# Mutations in a nanobody directed at a bacterial DsrE family protein

The site on this bacterial DsrE family protein poses a mixed chemical problem. Its helices expose alanines and leucines, with backbone polar groups and charged side chains close by, so a binder must cover nonpolar surface while accommodating neighbors that would otherwise bond with water.

Target sequence: MEEKQEKIVYFCTSGADNAEKASICFAMANAGMALDMDVKVALQGKAVQLAQKGFTDHVPATGGFPALKKLISDYIAQGGEIHVCKPCMEERNIADSDLIEGAQVTAGGTLNIMAAASDAQMVY

Starting nanobody (VHH) sequence: QLQLVESGGGLVQAGGSMRLSCAASGTISDYVVGWHRQAPGKQRELVAKIRGDKTKYDDSVKGRFTISRDNTKNTVYLQMNSLKVEDTAVYYCAAYDLSRGYWAYWGQGTQVTVSS

Computed backbone of the complex, before any changes:
Amino acid sequence: MEEKQEKIVYFCTSGADNAEKASICFAMANAGMALDMDVKVALQGKAVQLAQKGFTDHVPATGGFPALKKLISDYIAQGGEIHVCKPCMEERNIADSDLIEGAQVTAGGTLNIMAAASDAQMVY
Amino acid sequence: QLQLVESGGGLVQAGGSMRLSCAASGTISDYVVGWHRQAPGKQRELVAKIRGDKTKYDDSVKGRFTISRDNTKNTVYLQMNSLKVEDTAVYYCAAYDLSRGYWAYWGQGTQVTVSS
């Protein structure tokens, strides 16, 4: 009998305005991936900038974590999904082509479906 | 802190086999240990990981690669069979530190080159 794989969605709403919260979000997502959970990260609000090419180059490490650039790179290397809120990108004039590899543009309805299909949701 | 040293890389013909070793300076039984690889111009990817007796593989290597460990030798292995040219990369052993929340320990890497 196969063990159930827990599905968890991490909503990150903080960007450079609270780099510690953003770091916690990705550290927890990395832990979920390392523990073989089905993990998705959803970036909303200011956090959509974290997926913008070059943006995390300017965000120093904080809260005892490695820099966000490393945390995000580790997450993507593990096959982690990053979903970026389209309306939040539009509000900030971020084009689909401005996103890092490994991030995908996602409609609001899809984010609700992801949350509803998961076993747990964490907001940072 | 935990040190990791990879060995076993080199040149191999497509269809061939190779075994990589990752020797740790201390006890690894409580870590998630994984093999990552990075080809020139590509993003780093995790190809296999082991935690306790549980293993997981990237789809691109399932059925061809096997990760295993020997806790008495503090060593993790990657057996690579049916090698393809696209498996060419630098392979890194890494350990995820659950108390820190990230891949904290990395080896220096070993080159694997698969020729056609």

No experiments are involved: all structures and binding effects are computational predictions. Numbering runs sequentially along each chain and follows no antibody scheme.

In the starting design, the binder's CDR3 rests Y96 on target N30, A31 and A34, and W103 on target D74 and Q78. In CDR2, K49, R51 and K56 meet the target stretch from M33 to D36. Framework residues Q43, R44 and L46 reach target E101, D74, A77 and Q78. Each design introduces binder mutations into the best design so far.

## A104G

The predicted binding outlook for A104G is positive relative to the starting design. Neither alanine nor glycine at this CDR3 position holds a lasting contact with the target, but the pose shifts, perhaps because glycine frees the backbone. Binder Y96 gains a hydrogen bond to the backbone of target N30, while binder L98 and R100 settle against target A31 and F65, respectively.

The framework gives up Q43 packing against target E101, the R44 salt bridge to target D74 and the L46 backbone hydrogen bond to target A77. A104G is carried forward.

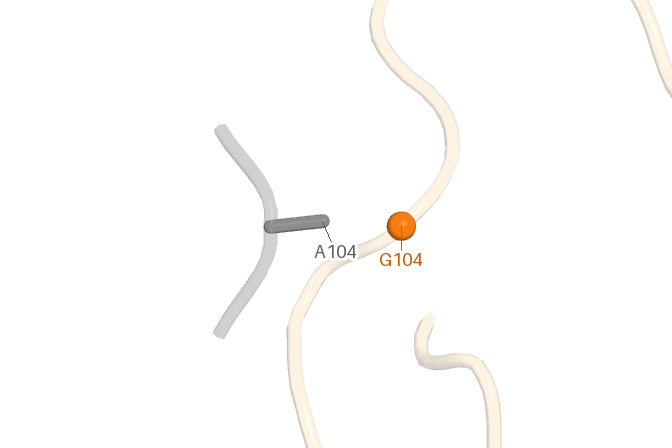
A104G, with the old side chain in gray and the new residue in orange; target residues, blue in close-ups, are too distant to appear here. Each close-up shows one of several predicted models, with close polar atoms joined by dashes; the text goes by what most predictions agree on, which may be fewer bonds.

## S99D+R100Y

S99D+R100Y, applied to the best design so far, yields equivalent predicted binding. In CDR3, D99 only grazes target A27 and F65, as serine does, and Y100 lies against target G64 and F65, as arginine does. An aromatic ring can apparently substitute for arginine along this target loop. Neither mutation is kept.

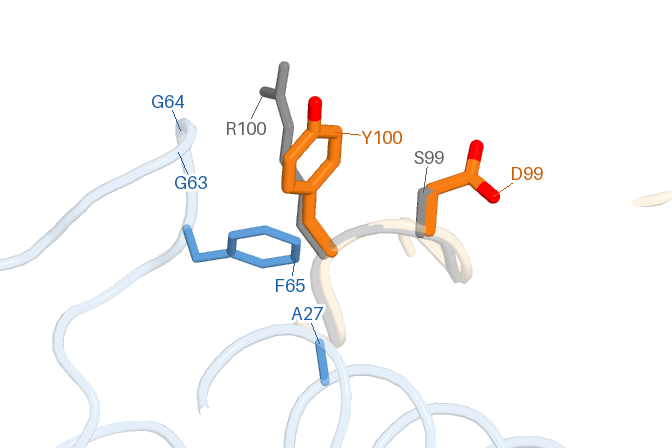
S99D+R100Y beside target A27, G63, G64 and F65.

## R100I

Given R100I, binding is expected to be greatly diminished. Binder R100 lies against target G64 and F65, whereas the isoleucine design cannot be placed reliably, leaving its contacts unknown. Since tyrosine is tolerated here, the difficulty may be isoleucine's short, β-branched shape more than the loss of charge. R100 stays.

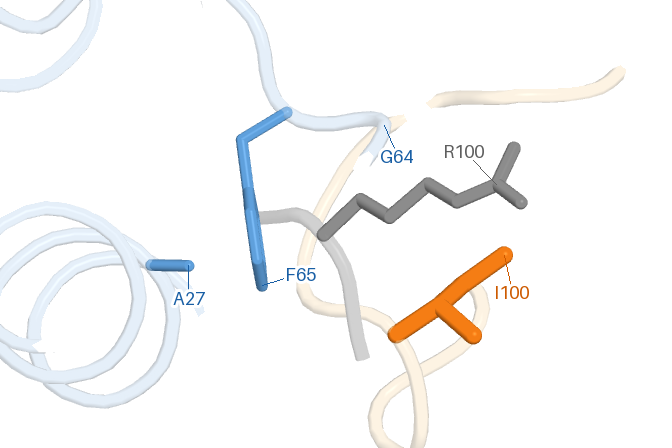
R100I, superimposed on the earlier design's pose, with target A27, G64 and F65.

## L98Y

Modeling suggests that, upon L98Y, the binder loses much of its affinity. Leucine at this CDR3 position rests on the nonpolar side chains of target A31 and L35. The tyrosine design has no dependable pose, so a poor fit of the larger, more polar ring is only a conjecture. The mutation is discarded.

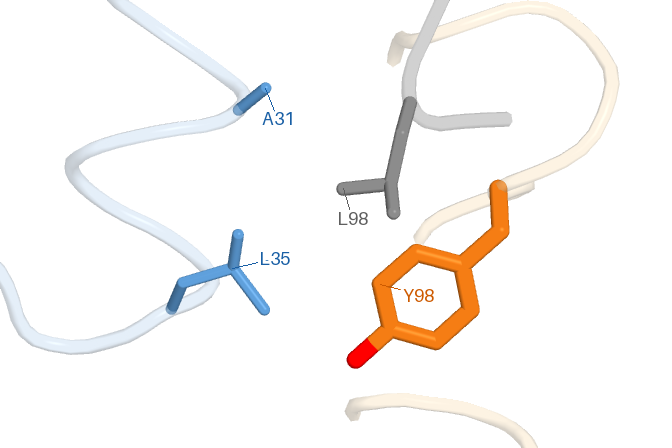
L98Y near target A31 and L35.

## K54R

For the K54R design, the prediction is that it binds about as well as the best design so far. This CDR2 position exchanges a salt bridge with target E3 for one with target E6. Either cation seems able to find a partner in the target's acidic N-terminal segment, and K54 is retained.

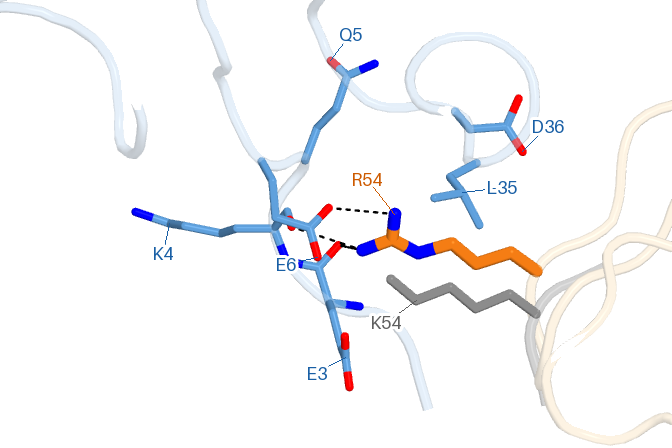
K54R with target E3, K4, Q5, E6, L35 and D36.

## R51F+L98I

The computed binding outlook for R51F+L98I is strongly negative. Before mutation, R51 in CDR2 and L98 in CDR3 both touch target L35, and L98 also reaches target A31. Afterward, the binder's placement is too uncertain to interpret. Both replacements are hydrophobic, which is apparently not enough to suit this patch, but their effects cannot be separated. Neither is kept.

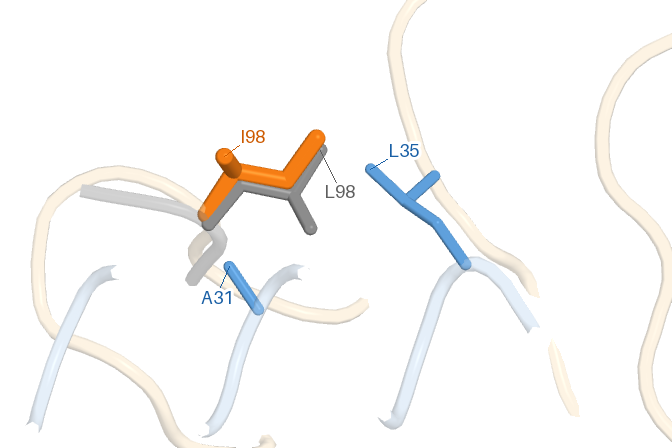
The L98I mutation near target A31 and L35.

## Y96F

Y96F, applied to the best design so far, yields a binder predicted to be tighter. The CDR3 ring still covers target N30, A31 and A34, but loses its hydroxyl and the hydrogen bond to the N30 backbone. That bond may not repay the cost of removing the hydroxyl from water.

The pose also shifts, restoring the framework contacts of Q43, R44 and L46 with target E101, D74 and A77. In exchange, binder K54 loses its salt bridge to target E3, and binder L98 and R100 lose their packing against target A31 and F65. Y96F is carried forward with A104G.

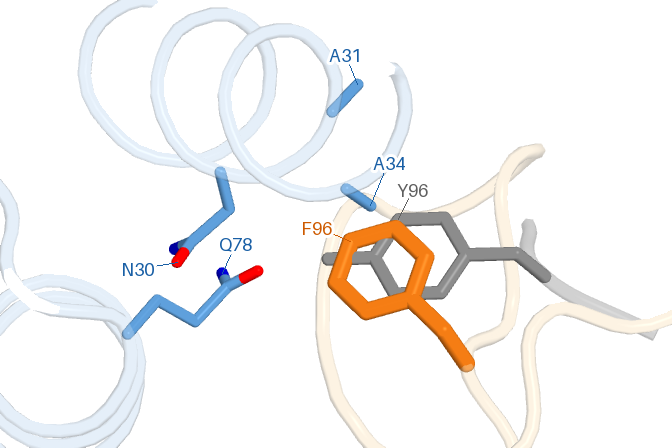
Y96F with target N30, A31, A34 and Q78.

## V32I+K56R

Given V32I+K56R, binding is expected to be greatly improved. In CDR1, valine scarcely reaches target A34, whereas isoleucine, one carbon larger, sits against it. In CDR2, R56 preserves lysine's packing against target D36 and adds a salt bridge. Nearby, binder K49 closes onto target A34, and binder R51 gains a hydrogen bond to the backbone of target L35.

The fit around this stretch appears closer overall, although this design alone cannot assign the gain to either mutation. Both are carried forward.

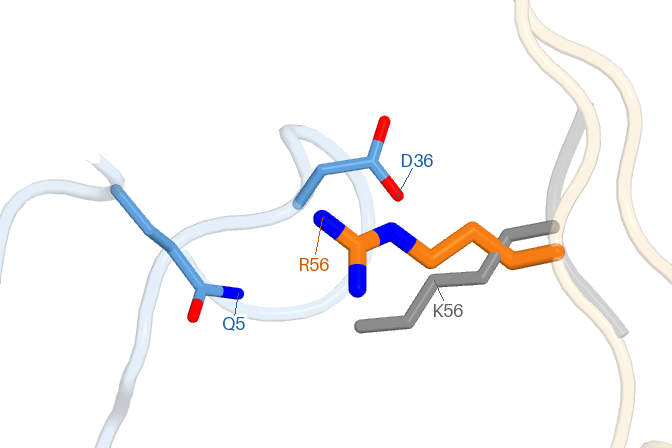
The K56R mutation beside target Q5 and D36.

## R51L+F96I

Modeling suggests that, upon R51L+F96I, affinity falls sharply. Binder L51 still touches target L35 but cannot reproduce arginine's hydrogen bond to that backbone or its salt bridge with target D36. Binder I96 keeps target A34 but leaves N30 and A31 uncovered. Binder K49 also loses its packing against target A34 and its bridge to D36, and binder Y102 parts from target L71. Either mutation could be responsible, and both are dropped.

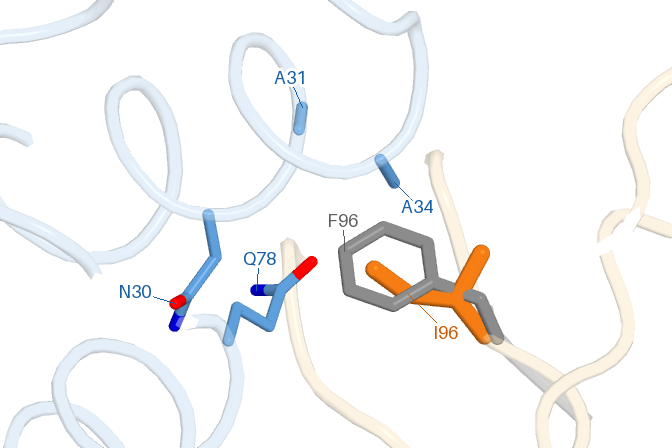
The F96I mutation with target N30, A31, A34 and Q78.

## R51K

For the R51K design, the prediction is weaker binding. Lysine keeps the charge yet only brushes target L35, losing the hydrogen bond to its backbone and the salt bridge to target D36. Binder K49 no longer packs against target A34. Arginine's broad guanidinium group probably engages backbone and carboxylate together in a way that lysine cannot, and R51 stays.

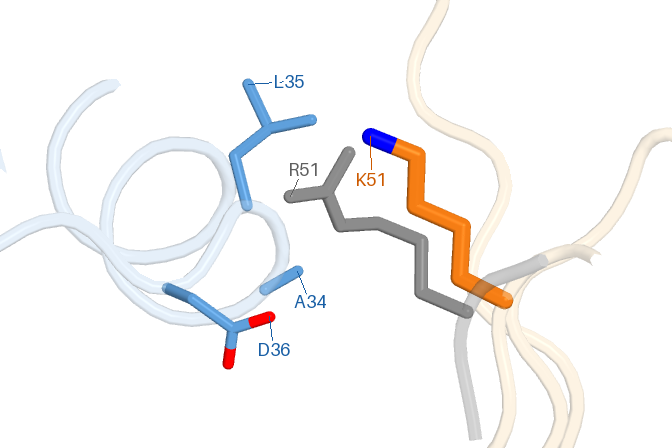
R51K beside target A34, L35 and D36.

## R51K+R56K

The predicted binding outlook for R51K+R56K is negative. Binder K51 again makes only marginal contact with target L35, while K56 maintains a salt bridge to target D36. Binder K49 loses its packing against target A34, and binder G101 its backbone hydrogen bond to target N30. The resemblance to R51K alone suggests that position 51 accounts for most of the cost. The pair is not kept.

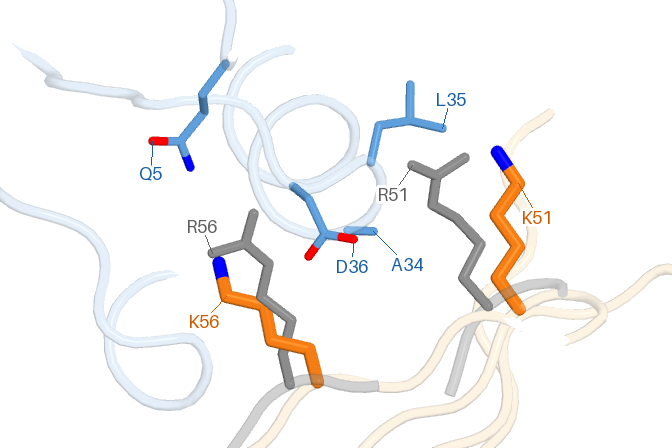
R51K+R56K with target Q5, A34, L35 and D36.

## I32V+K54R

I32V+K54R, applied to the best design so far, yields a binder predicted to be much looser. Binder V32 still contacts target A34, and R54 forms a salt bridge with target E3 where lysine only skims target D36. Binder K49, however, loses both its packing and its hydrogen bond at target A34. Relief of a like-charge approach between binder R44 and target K70 does not compensate.

Because K54R is neutral in an earlier background, I32V is the likelier cause, perhaps through poorer support of the neighboring contacts. Both mutations are discarded.

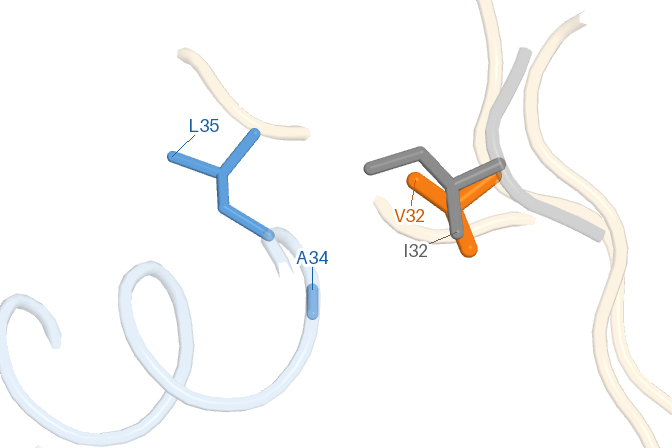
The I32V mutation near target A34 and L35.

## R56K

Given R56K, binding is expected to be essentially unaltered. Arginine's packing and salt bridge at target D36 give way to glancing lysine contacts with target Q5 and D36. The bridge may be dispensable because binder K49 and R51 also pair with that carboxylate. This reversion points to V32I as the main source of the V32I+K56R gain. R56 remains in place.

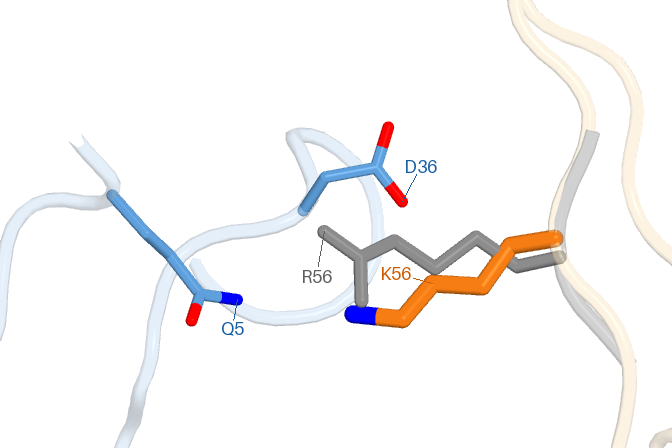
R56K beside target Q5 and D36.

## G101L

Modeling suggests that, upon G101L, the binder roughly retains its affinity. This CDR3 position trades a backbone hydrogen bond to target N30 for nonpolar contact with target A27 and M28. Binder R44 is no longer close to target K70, but binder K49 loses its packing against target A34, and binder R51 its hydrogen bond to target L35. Gains and losses plausibly cancel, and G101 is retained.

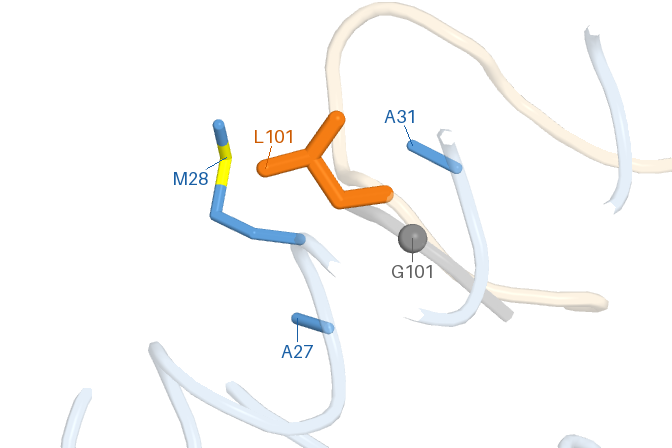
G101L with target A27, M28 and A31.

## F96Y

For the F96Y design, the prediction is much weaker binding. The restored hydroxyl bonds to the backbone of target A31, and binder W103 gains a hydrogen bond to target Q78. However, the ring now covers target A31 and A34 without N30, binder K49 loses its packing against target A34, and binder R100 its bond to the backbone of target G64. As with Y96F, the patch appears to prefer a plain ring even when a hydroxyl finds a partner. F96 stays.

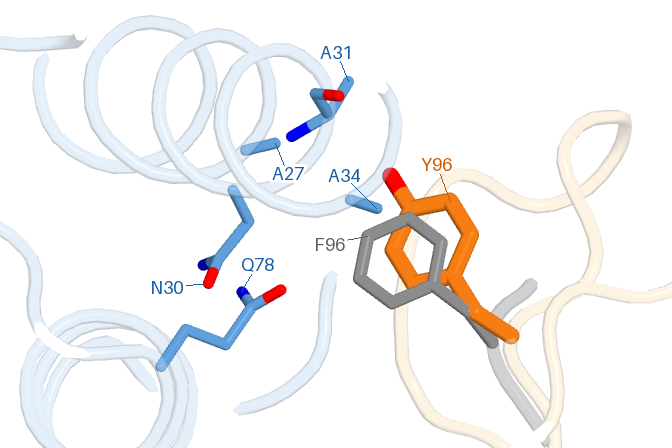
F96Y with target A27, N30, A31, A34 and Q78.

## I32V+R51Y

The computed binding outlook for I32V+R51Y is strongly negative. Binder V32 and Y51 still touch target A34 and L35, respectively, but arginine's hydrogen bond to L35 and salt bridge to target D36 disappear. The pose shifts, and binder Q43 disengages from target E101. Earlier designs suggest that both mutations could contribute, and neither is adopted.

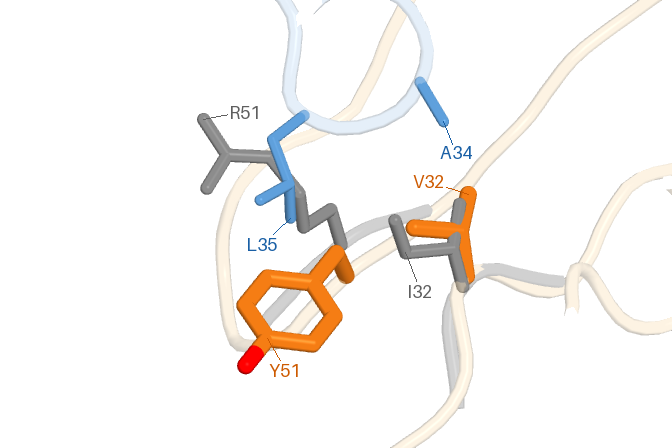
I32V+R51Y near target A34 and L35, with the previous binder superimposed on the new pose.

## S29I+R100K

S29I+R100K, applied to the best design so far, yields looser predicted binding. Position 29 in CDR1 has no persistent target contact with either side chain, and binder K100 preserves arginine's hydrogen bond to the backbone of target G64. Binder K49 loses its packing against target A34, but contacts at the mutated positions do not explain the decline. The pair is discarded.

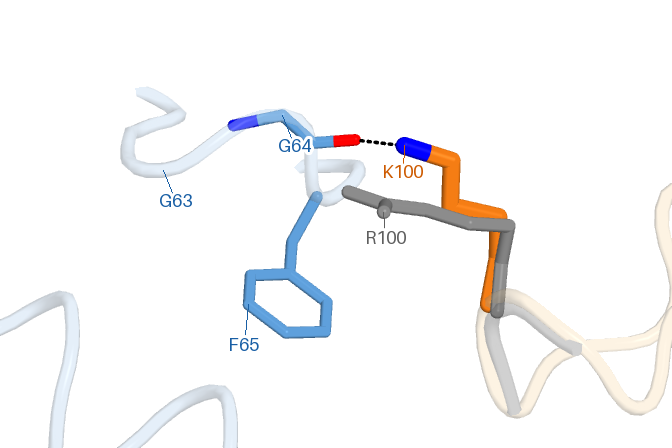
The R100K mutation beside target G63, G64 and F65.

## V33M

Given V33M, binding is expected to be diminished. Neither residue at this CDR1 position steadily touches the target. Even so, binder K49 loses its packing against target A34, and binder R51 loses its hydrogen bond to target L35 and salt bridge to target D36. The longer methionine may disturb the internal packing that positions CDR2. V33 is retained.

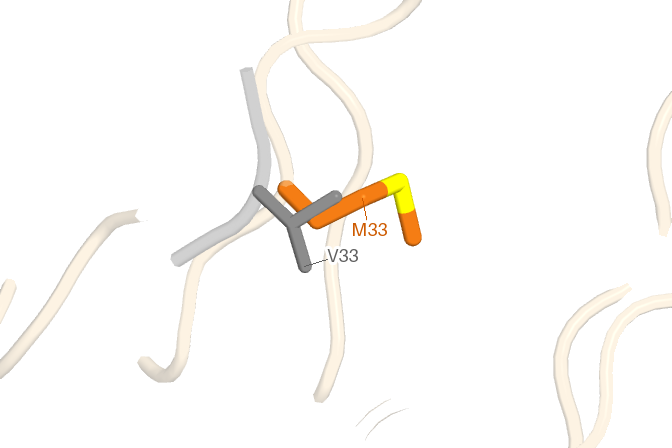
V33M in the binder, with no target residue near enough to be drawn.

## The final design and what the target favors

The best design overall is V32I+K56R+Y96F+A104G. It has a confidently modeled interface and is predicted to bind far better than the starting design.

Final sequence: QLQLVESGGGLVQAGGSMRLSCAASGTISDYIVGWHRQAPGKQRELVAKIRGDKTRYDDSVKGRFTISRDNTKNTVYLQMNSLKVEDTAVYYCAAFDLSRGYWGYWGQGTQVTVSS

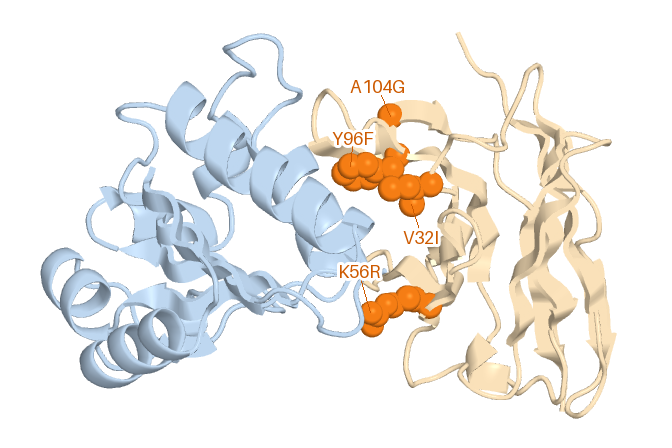
The whole final complex, with the target in pale blue, the binder in pale orange and side chains that differ from the start as orange spheres.

The predictions favor close nonpolar packing around target A34, flanked by well-placed cations. Binder position 96 does best with phenylalanine spanning target N30, A31 and A34, and position 32 with isoleucine. Position 51 favors arginine, which engages both the backbone of target L35 and the carboxylate of D36. Glycine at binder position 104 helps, apparently indirectly, and leucine is best left at 98.

Binder K49, Y102, W103 and the framework residues Q43, R44 and L46 supply much of the remaining interface, although no design tests their replacement. There is more latitude at 54 and 56, which accept lysine or arginine, and S99D+R100Y and G101L are each tolerated without predicted gain.

The predictions disfavor a hydroxyl on the ring at 96, lysine at 51, tyrosine at 98, isoleucine at 100 and methionine at binder position 33. Uncharged residues at 51 and isoleucine at 96 or 98 also fare poorly, though only in paired mutations. At this site, conserving a charge or adding a hydrogen bond appears to count for less than preserving the fit along target N30 to D36.